# Fitting a minibinder to a Spiroplasma putative DNA alkylation repair enzyme

The binder covered a broad, mostly helical surface of its target, a putative DNA alkylation repair enzyme from Spiroplasma. That surface ran from a lysine-bearing helix near the N terminus, through a site mixing aromatic and acidic residues, to an aromatic patch beside the C-terminal helix.

Target sequence: MNDFNNEIMQLKNIFEKNCDEETKIKQEKFLLNNFQFYGILTGKRKPLIKGLLSEWNKKYPNFNDKKALFKELYYQPQREFKYSAIEFLNLWWQKNLTFDDLDWLLALIRMDIWWETVDNVDDIFGQILFNHNDQPAARIYINKLINDEDDWVKRIAIQLQLNFKEKMDVDLIFALVEPLLTTTNFYLIRSIGWALRNAKRVAPEKVESFIIRNNISNKIIAVINEH

Starting 82-residue minibinder: MSEKEEEEERQLEKFFALMDRVRHRRDRDDDDDYDDDGRGSSRFFSFDLLDNMDDEDFEEFFKLQENLARLFGDDFRREPRQ

A model of the two together, with the target as the first chain:
């Protein structure tokens, strides 16, 4: 079994060579000092590692090796490793991940979870769930997400369809957000507002009726009306 | 509306205005997320958002972040669940 120490060290060496203390301080403060960074902006980081991620995707054709490398990258404490892990995942998830892999992905995403990591994986969950051939099972899974004890997992459920446009199931959006409309959680208020804003572009009359029927709070309305 | 609720709405509006300015600061003639659906090219949040912030944007963001943390409490900060 590969321990991927060489791959971890390759990224670590790139990050250490290209990081900056002022950038590190700003990035860490941006996430409320909850997490460590090396201090390398995405515009510099992505070009430096793109070839390496592509090489690893080819070097490890076995799906279980890809999952194990993702795990080792995602386990590292610095956020640049998590961003790079998600970028590696983006090279292979469409052809390799299925409904049966969602619990594996969710378990890893719970590690040091925050809005910026959730927002970069929510569409993966959405695409897998809505394209699954057993839609009753997918709906059960969606209900599991929205009822999770962790509000970050509820955010995944709310944001599954943000990119669906005309394919959006607007009635499902209503069913998922309605029990949460009194939340005081800033990040859930944002998620609910974004989901309803995108639903409004698809079904404006349904959304207006939903807003009126539920006396939607001014905080959520502000998000819905965001430019 | 209570004084706290008015302050919360004001801080949220400032936060949204800042994020909107940062997203639209890019100098591009053909912006595919032009109609503001919150997710351009399959991304709601891009890891490059910070790349687009100058020093004044960071100072404004940090002030808003502190105000929002005060107003929303534990749900804004990373407080462990009991």
């Amino acid at each position: 079994m590969n321990d991927f120490n060489n791959e971890i060290m390759q990224l670590k060496n790139i990050f250490e060579k290209n990081c900056d203390e002022e950038t590190k301080i700003k990035q860490e403060k941006f996430l409320l000092n909850n997490f460590q960074f090396y201090g390398i902006l995405t515009g510099k980081r992505k070009p430096l590692i793109k070839g390496l991620l592509s090489e690893w995707n080819k070097k490890y054709p076995n799906f279980n090796d890809k999952k194990a490398l993702f795990k080792e990258l995602y386990y590292q404490p610095q956020r640049e490793f998590k961003y790079s892990a998600i970028e590696f995942l983006n090279l292979w998830w469409q052809k390799n991940l299925t409904f049966d892999d969602l619990d594996w992905l969710l378990a890893l995403i719970r590690m040091d979870i925050w809005w910026e990591t959730v927002d970069n994986v929510d569409d993966i969950f959405g695409q897998i769930l809505f394209n699954h051939n057993d839609q009753p099972a997918a709906r059960i899974y969606i209900n599991k997400l929205i009822n999770d004890e962790d509000d970050w997992v509820k955010r995944i459920a709310i944001q599954l369809q943000l990119n669906f446009k005309e394919k959006m199931d607007v009635d499902l959006i209503f069913a998922l957000v309605e029990p949460l409309l009194t939340t005081t959680n800033f990040y859930l208020i944002r998620s609910i507002g974004w989901a309803l804003r995108n639903a409004k572009r698809v079904a404006p009359e349904k959304v207006e009726s939903f807003i009126i029927r539920n006396n939607i709070s001014n905080k959520i309305i502000a998000v819905i009306n965001e430019h | 509306m209570s004084e706290k609720e008015e302050e919360e709405e004001r801080q949220l509006e400032k936060f949204f205005a800042l994020m909107d300015r940062v997203r639209h600061r890019r100098d591009r003639d053909d912006d595919d997320d032009y109609d503001d659906d919150g997710r351009g090219s399959s991304r709601f949040f891009s890891f490059d958002l910070l790349d687009n912030m100058d020093d004044e944007d960071f100072e404004e963001f940090f002030k808003l972040q502190e105000n929002l943390a005060r107003l929303f409490g534990d749900d804004f900060r990373r407080e462990p669940r009991q």

All structures and binding outcomes here were computed, and none was measured. Each step applied swaps to the parent, the best design so far, and they were carried forward only where stated. Residues belong to the binder unless identified as the target's.

## The second helix and the tail

Step 1, D36E/R81Y, ranked about level with the starting design. Y81 settled against target N34, where arginine had made no lasting contact, while E36 lost a glancing touch with target R201. The pose shifted without a net benefit.

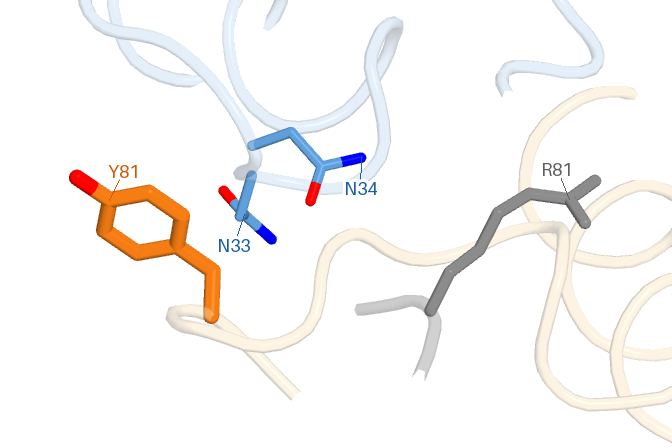
R81Y near target N33 and N34, with the old binder overlaid on the new pose; close-ups show old side chains in gray, new ones in orange and target residues in blue. Only one of the repeated predictions is pictured each time, with dashes for its possible hydrogen bonds; the text follows the consensus of the predictions, so the two can differ.

In step 2, D75K/F76Y left the ranking essentially unchanged. K75 gave up a hydrogen bond to target T184. Y76 left target L32 but stayed against target F186 and Y187, suggesting that either ring could cover this aromatic patch.

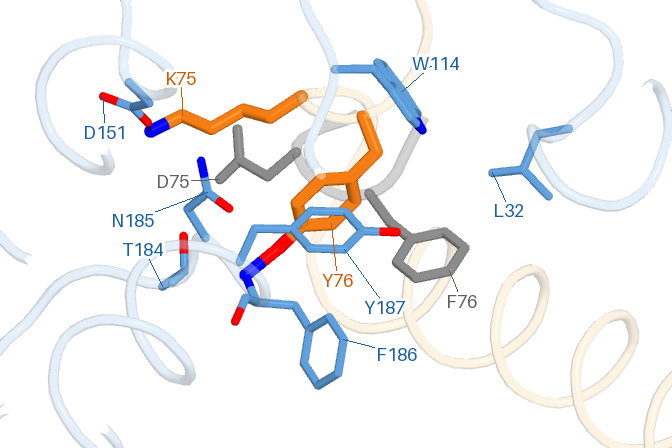
D75K/F76Y beside target T184, N185, F186 and Y187.

## The third helix and its neighbors

F45Y/L50E, step 3, brought neither a predicted gain nor a loss. The ring at position 45 moved from target W115 and E116 to target N120. E50 only grazed target Q27 and F30, where leucine had rested, so that hydrophobic contact appeared dispensable here.

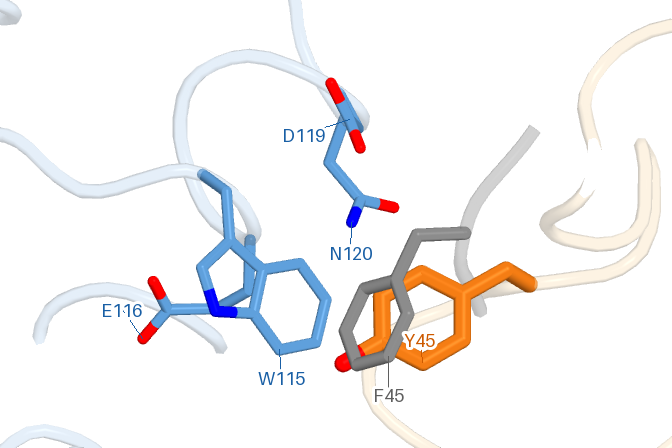
F45Y among target W115, E116, D119 and N120.

Step 4 introduced F44Y/F47Y and ranked alongside the parent. Y44 largely withdrew from target L162 and W194. Y47 kept its backbone hydrogen bond to target T42 and added a bond to target E87, perhaps offsetting lost packing against target I86 and E116.

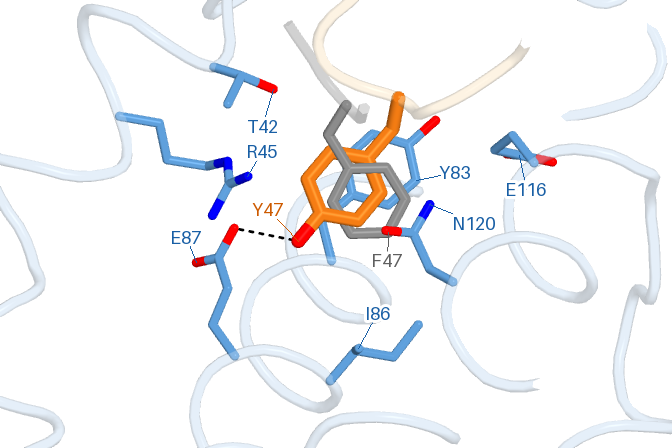
F47Y with target T42, Y83, E87 and N120.

For step 5, D48E/D51M produced a large predicted loss, and the binder could not be placed reliably. Both aspartates had touched target T42, and D51 had hydrogen-bonded to the backbone of target T42 and G43. A carboxylate suits exposed amides at the start of a helix, a role methionine cannot fill, although D48E may also have contributed.

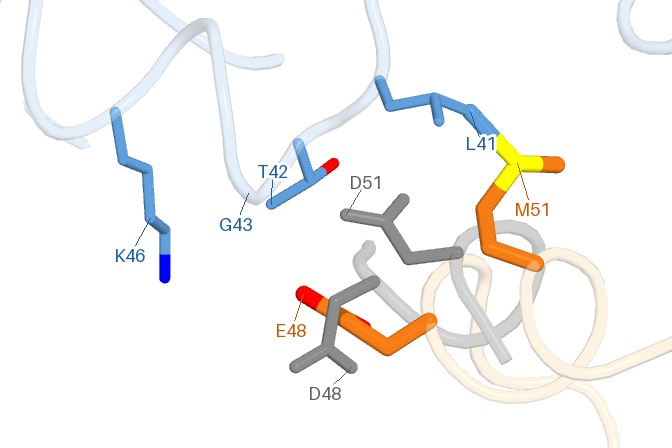
D48E/D51M near target L41, T42, G43 and K46.

D36Q/R39K made little difference to the ranking in step 6. R39 had formed a salt bridge with target D122 and a hydrogen bond to the backbone of target D119. Neither new residue held a steady contact, which suggested that the design could spare those bonds.

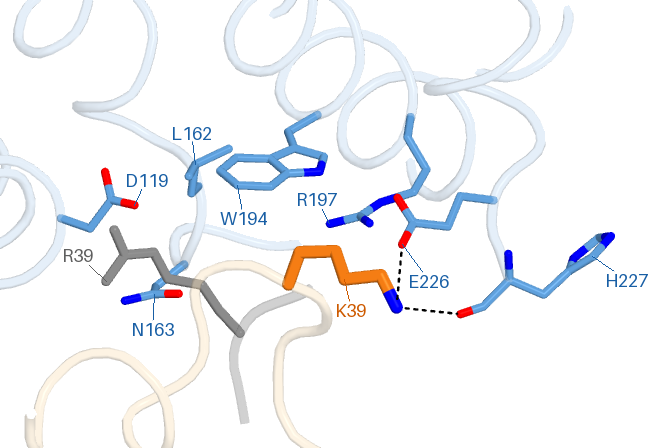
R39K with target D119, L162, N163 and W194.

Step 7, F47H/M53K/F76W, ranked far worse and left the binding geometry uncertain. In the parent, F47 had nestled among target Y83, I86, E116 and N120, M53 had met target F30, and F76 had covered the aromatic patch. Making the first two more polar while enlarging the third may have disturbed several sites together.

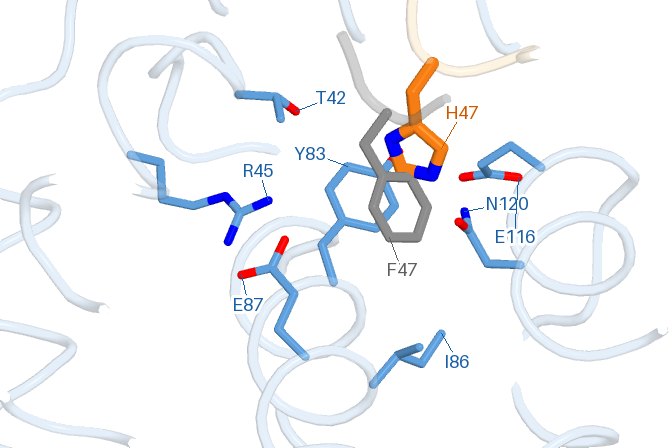
F47H amid target Y83, I86, E116 and N120.

R39E/S42T/F61P was computed to be strongly unfavorable in step 8, with no dependable pose. Glutamate could have repelled target D122, the former partner of R39. Proline removed a ring from target F30 and may have distorted the fourth helix, whereas S42 had only brushed target N163. These effects could not be separated.

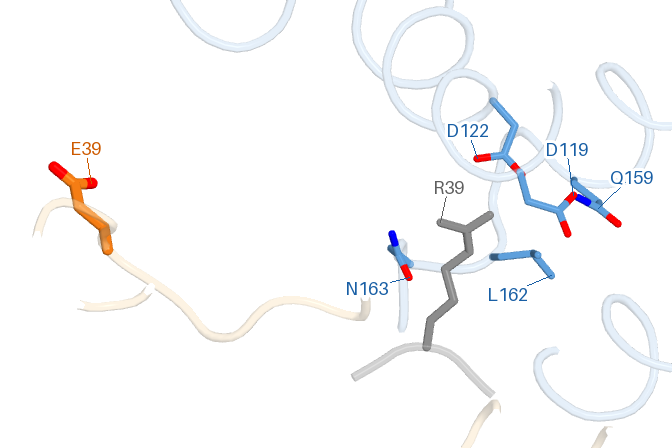
R39E near target D119 and D122, with the variant overlaid on the parent's pose.

With D37Q/F45V, step 9 ranked much like the parent. Position 37 lost only marginal contacts, and the smaller V45 let go of target W115 and E116. An aromatic side chain therefore seemed unnecessary at position 45.

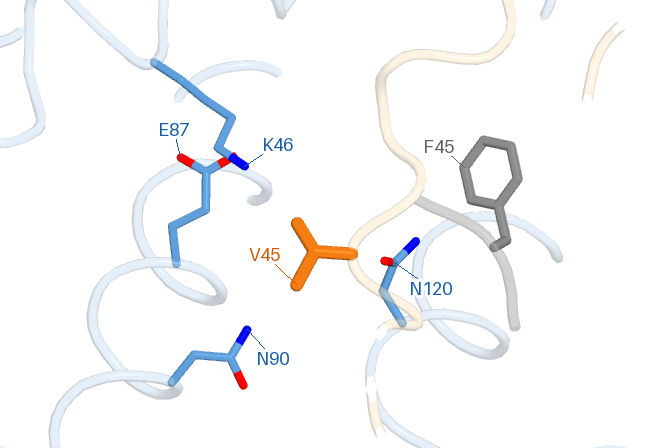
F45V near target K46, E87 and N120, with the old binder overlaid on the new pose.

Step 10 combined F47L/D51R/F76W and ranked far lower. No trustworthy pose emerged, but the swaps removed both the ring beside target Y83 and the carboxylate bonded to target T42 and G43. F76W, shared with step 7, also remained a suspect.

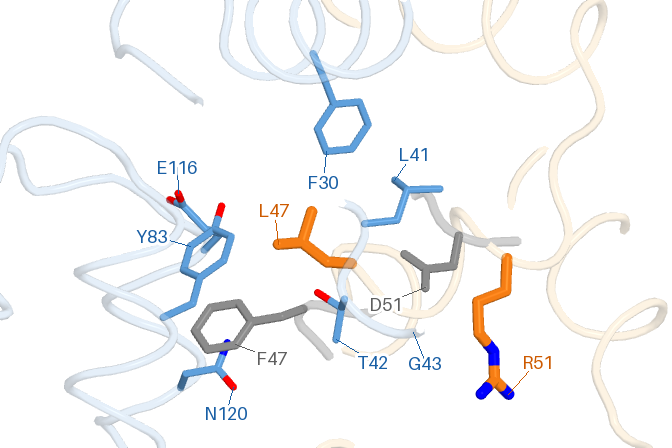
F47L/D51R near target T42, G43 and Y83, with the variant overlaid on the parent's pose.

D20N/F47T/D75H gave a predicted loss in step 11. N20 and H75 kept their predecessors' contacts. T47 still reached target T42 and Y83 but lost target I86, E116 and N120 as the pose shifted, so an underfilled site was the likeliest explanation.

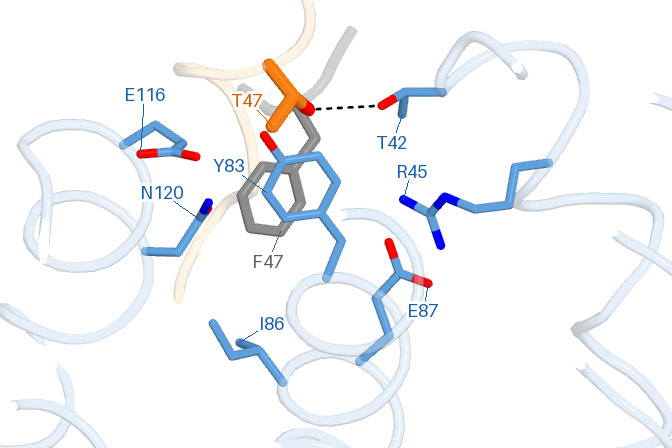
F47T with target T42, Y83, I86 and N120.

## The first and third helices

Step 12, E9L/F15Y, ranked better and became the parent. L9 lay against target N218, which glutamate had scarcely reached, and Y15 added target R190 to the existing contact with target F186. Closer packing along the first helix may have helped, though the pose also shifted and neither swap was tested alone.

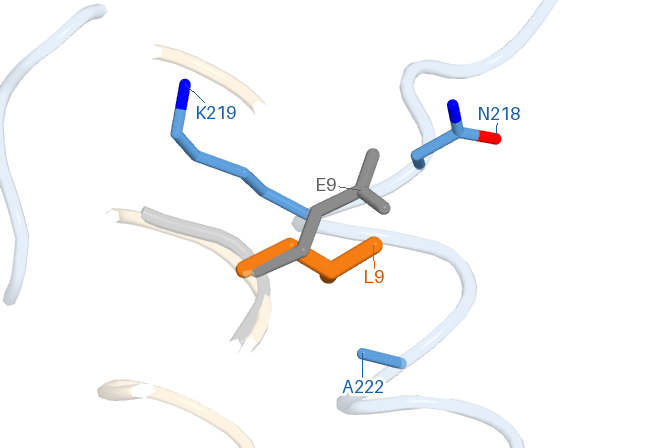
E9L beside target N218, K219 and A222.

In step 13, F45P/S46A was computed to be favorable and was carried forward. F45 had no lasting contact in this parent, leaving little to lose. A46 met target W115 and E116, whereas serine had only skimmed target N120. Proline can fit near a helix's beginning and alanine favors helices, so local backbone shape may also have mattered.

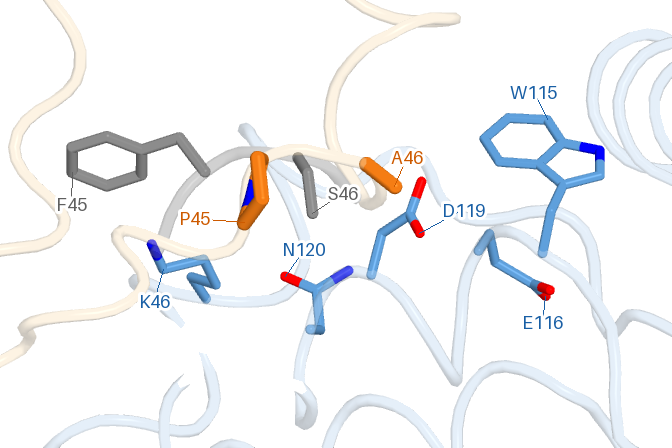
F45P/S46A by target W115, E116, D119 and N120.

M19N/F47Y ranked lower in step 14. N19 lost methionine's contact with target W115, and L49 left that ring too. Y47 again bonded to target E87, but this time lost the backbone bond to target T42. Because step 4 had tolerated F47Y, uncovering the tryptophan was a plausible cause, although the parent differed.

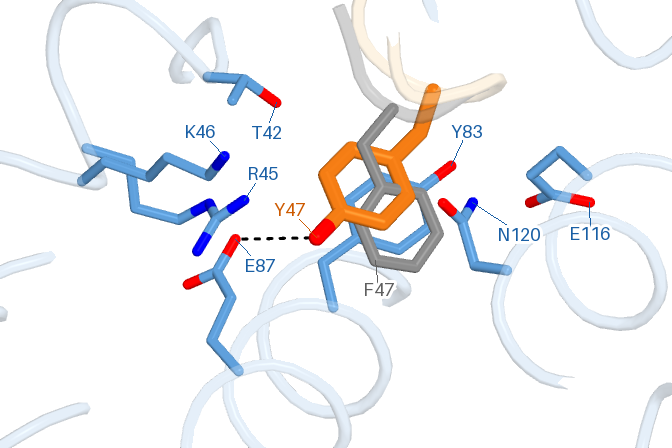
F47Y beside target T42, Y83, E87 and N120.

## Polar positions across the interface

Step 15, D37N/D51N/D75E, led to a large predicted loss. Position 37 stayed out of contact. N51 lost the backbone bonds to target T42 and G43, while E75 lost hydrogen bonds to target T184 and F186. Step 2 had given up the target T184 bond harmlessly, so suspicion fell mainly on D51N, despite asparagine's similar size.

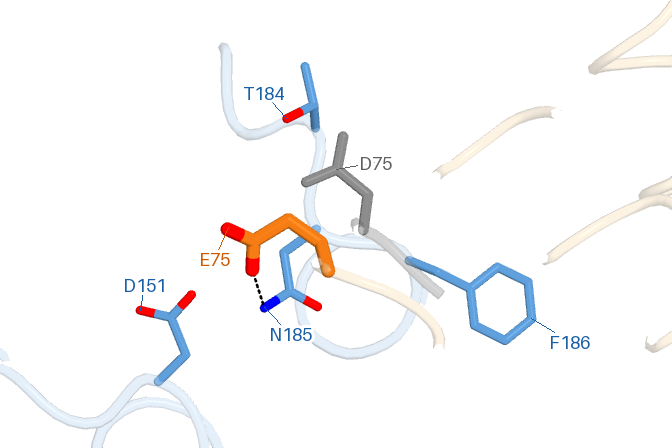
D75E near target D151, T184, N185 and F186.

G38L/R39N/R77T ranked higher in step 16 and became the parent. Direct contacts explained little: L38 had no steady partner, N39 grazed target R201, and T77 remained peripheral. Nearby, however, R43 gained a salt bridge with target D122 and contact with target L162, suggesting an indirect benefit. Q65 also added a bond to the backbone of target F30.

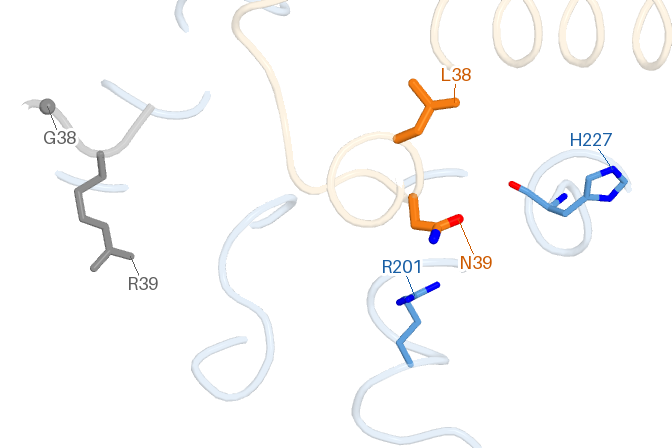
G38L/R39N near target R201 and H227, with the old binder overlaid on the new pose.

## The fourth helix

Step 17 made the swaps D20H/Q65D and ranked far worse. H20 replaced a like-charge approach to target E226 with a bond to the backbone of target H227, which looked harmless. D65, however, lost glutamine's bonds to the backbone of target K29 and F30. Aspartate cannot donate hydrogen bonds to carbonyls, making it the more likely cause.

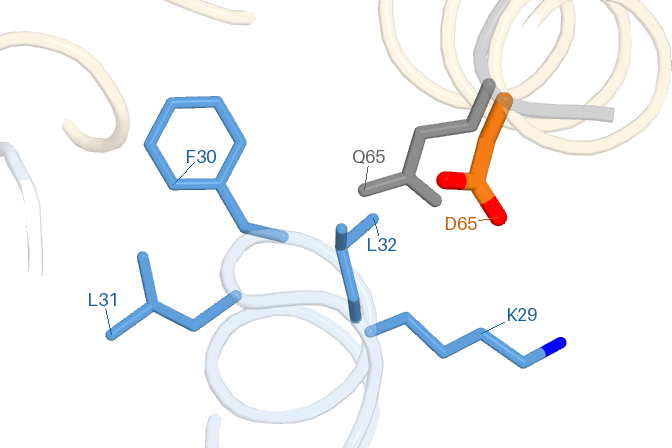
Q65D alongside target K29, F30, L31 and L32.

D37E/F62E, step 18, ranked about even with the parent. E62 exchanged packing against target K29 for a salt bridge to it, and E37 made only faint contacts. Meanwhile, the pose shifted and R43 lost its bridge to target D122, possibly canceling any benefit.

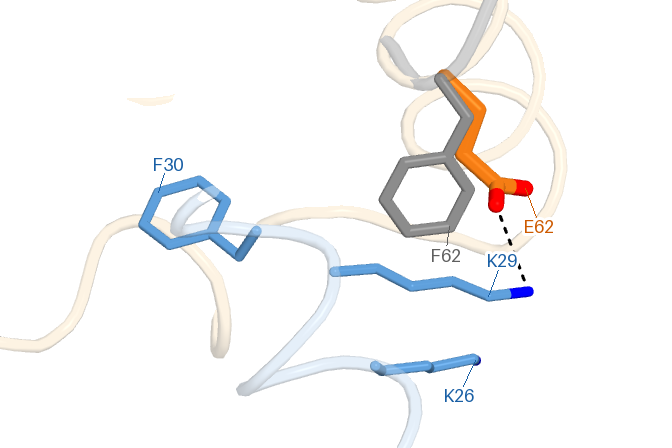
F62E beside target K26, K29 and F30.

## The whole interface

The best design came from step 16. It carried E9L/F15Y/G38L/R39N/F45P/S46A/R77T and ranked far better than the start, with a confidently predicted interface.

Final sequence: MSEKEEEELRQLEKYFALMDRVRHRRDRDDDDDYDDDLNGSSRFPAFDLLDNMDDEDFEEFFKLQENLARLFGDDFTREPRQ

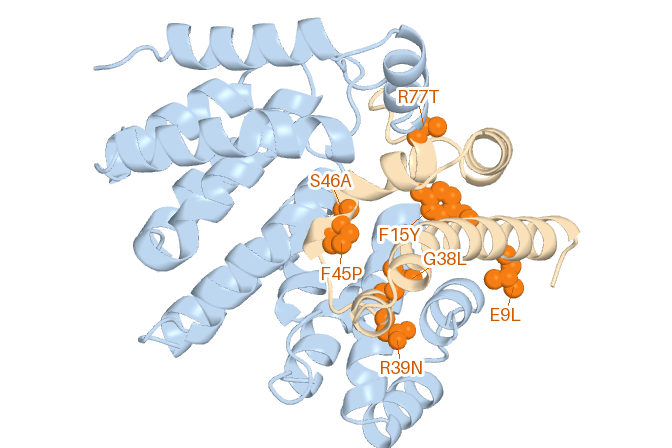
The final complex, with the target in pale blue, the binder in pale orange and side chains changed from the start as orange spheres.

The predictions favored polar side chains matched to the target's backbone: aspartate at position 51 for target T42 and G43, and glutamine at 65 for target K29 and F30. They also favored a large aromatic ring at 47, most consistently phenylalanine, against target Y83, and hydrophobic M19 and L49 against target W115. L12, Y15, F16, L68, F72 and F76 surrounded target F186 with largely nonpolar surface, while R43 paired with the acidic target residues D119 and D122.

Predicted gains came with L9 and Y15 together, compact P45 and A46, and the combination of L38, N39 and T77. Because swaps always came in groups, individual preferences remained inferences. The predictions argued against replacing D51, making position 65 acidic, shrinking F47, making M19 polar or putting proline within the fourth helix, and they left tryptophan at 76 suspect.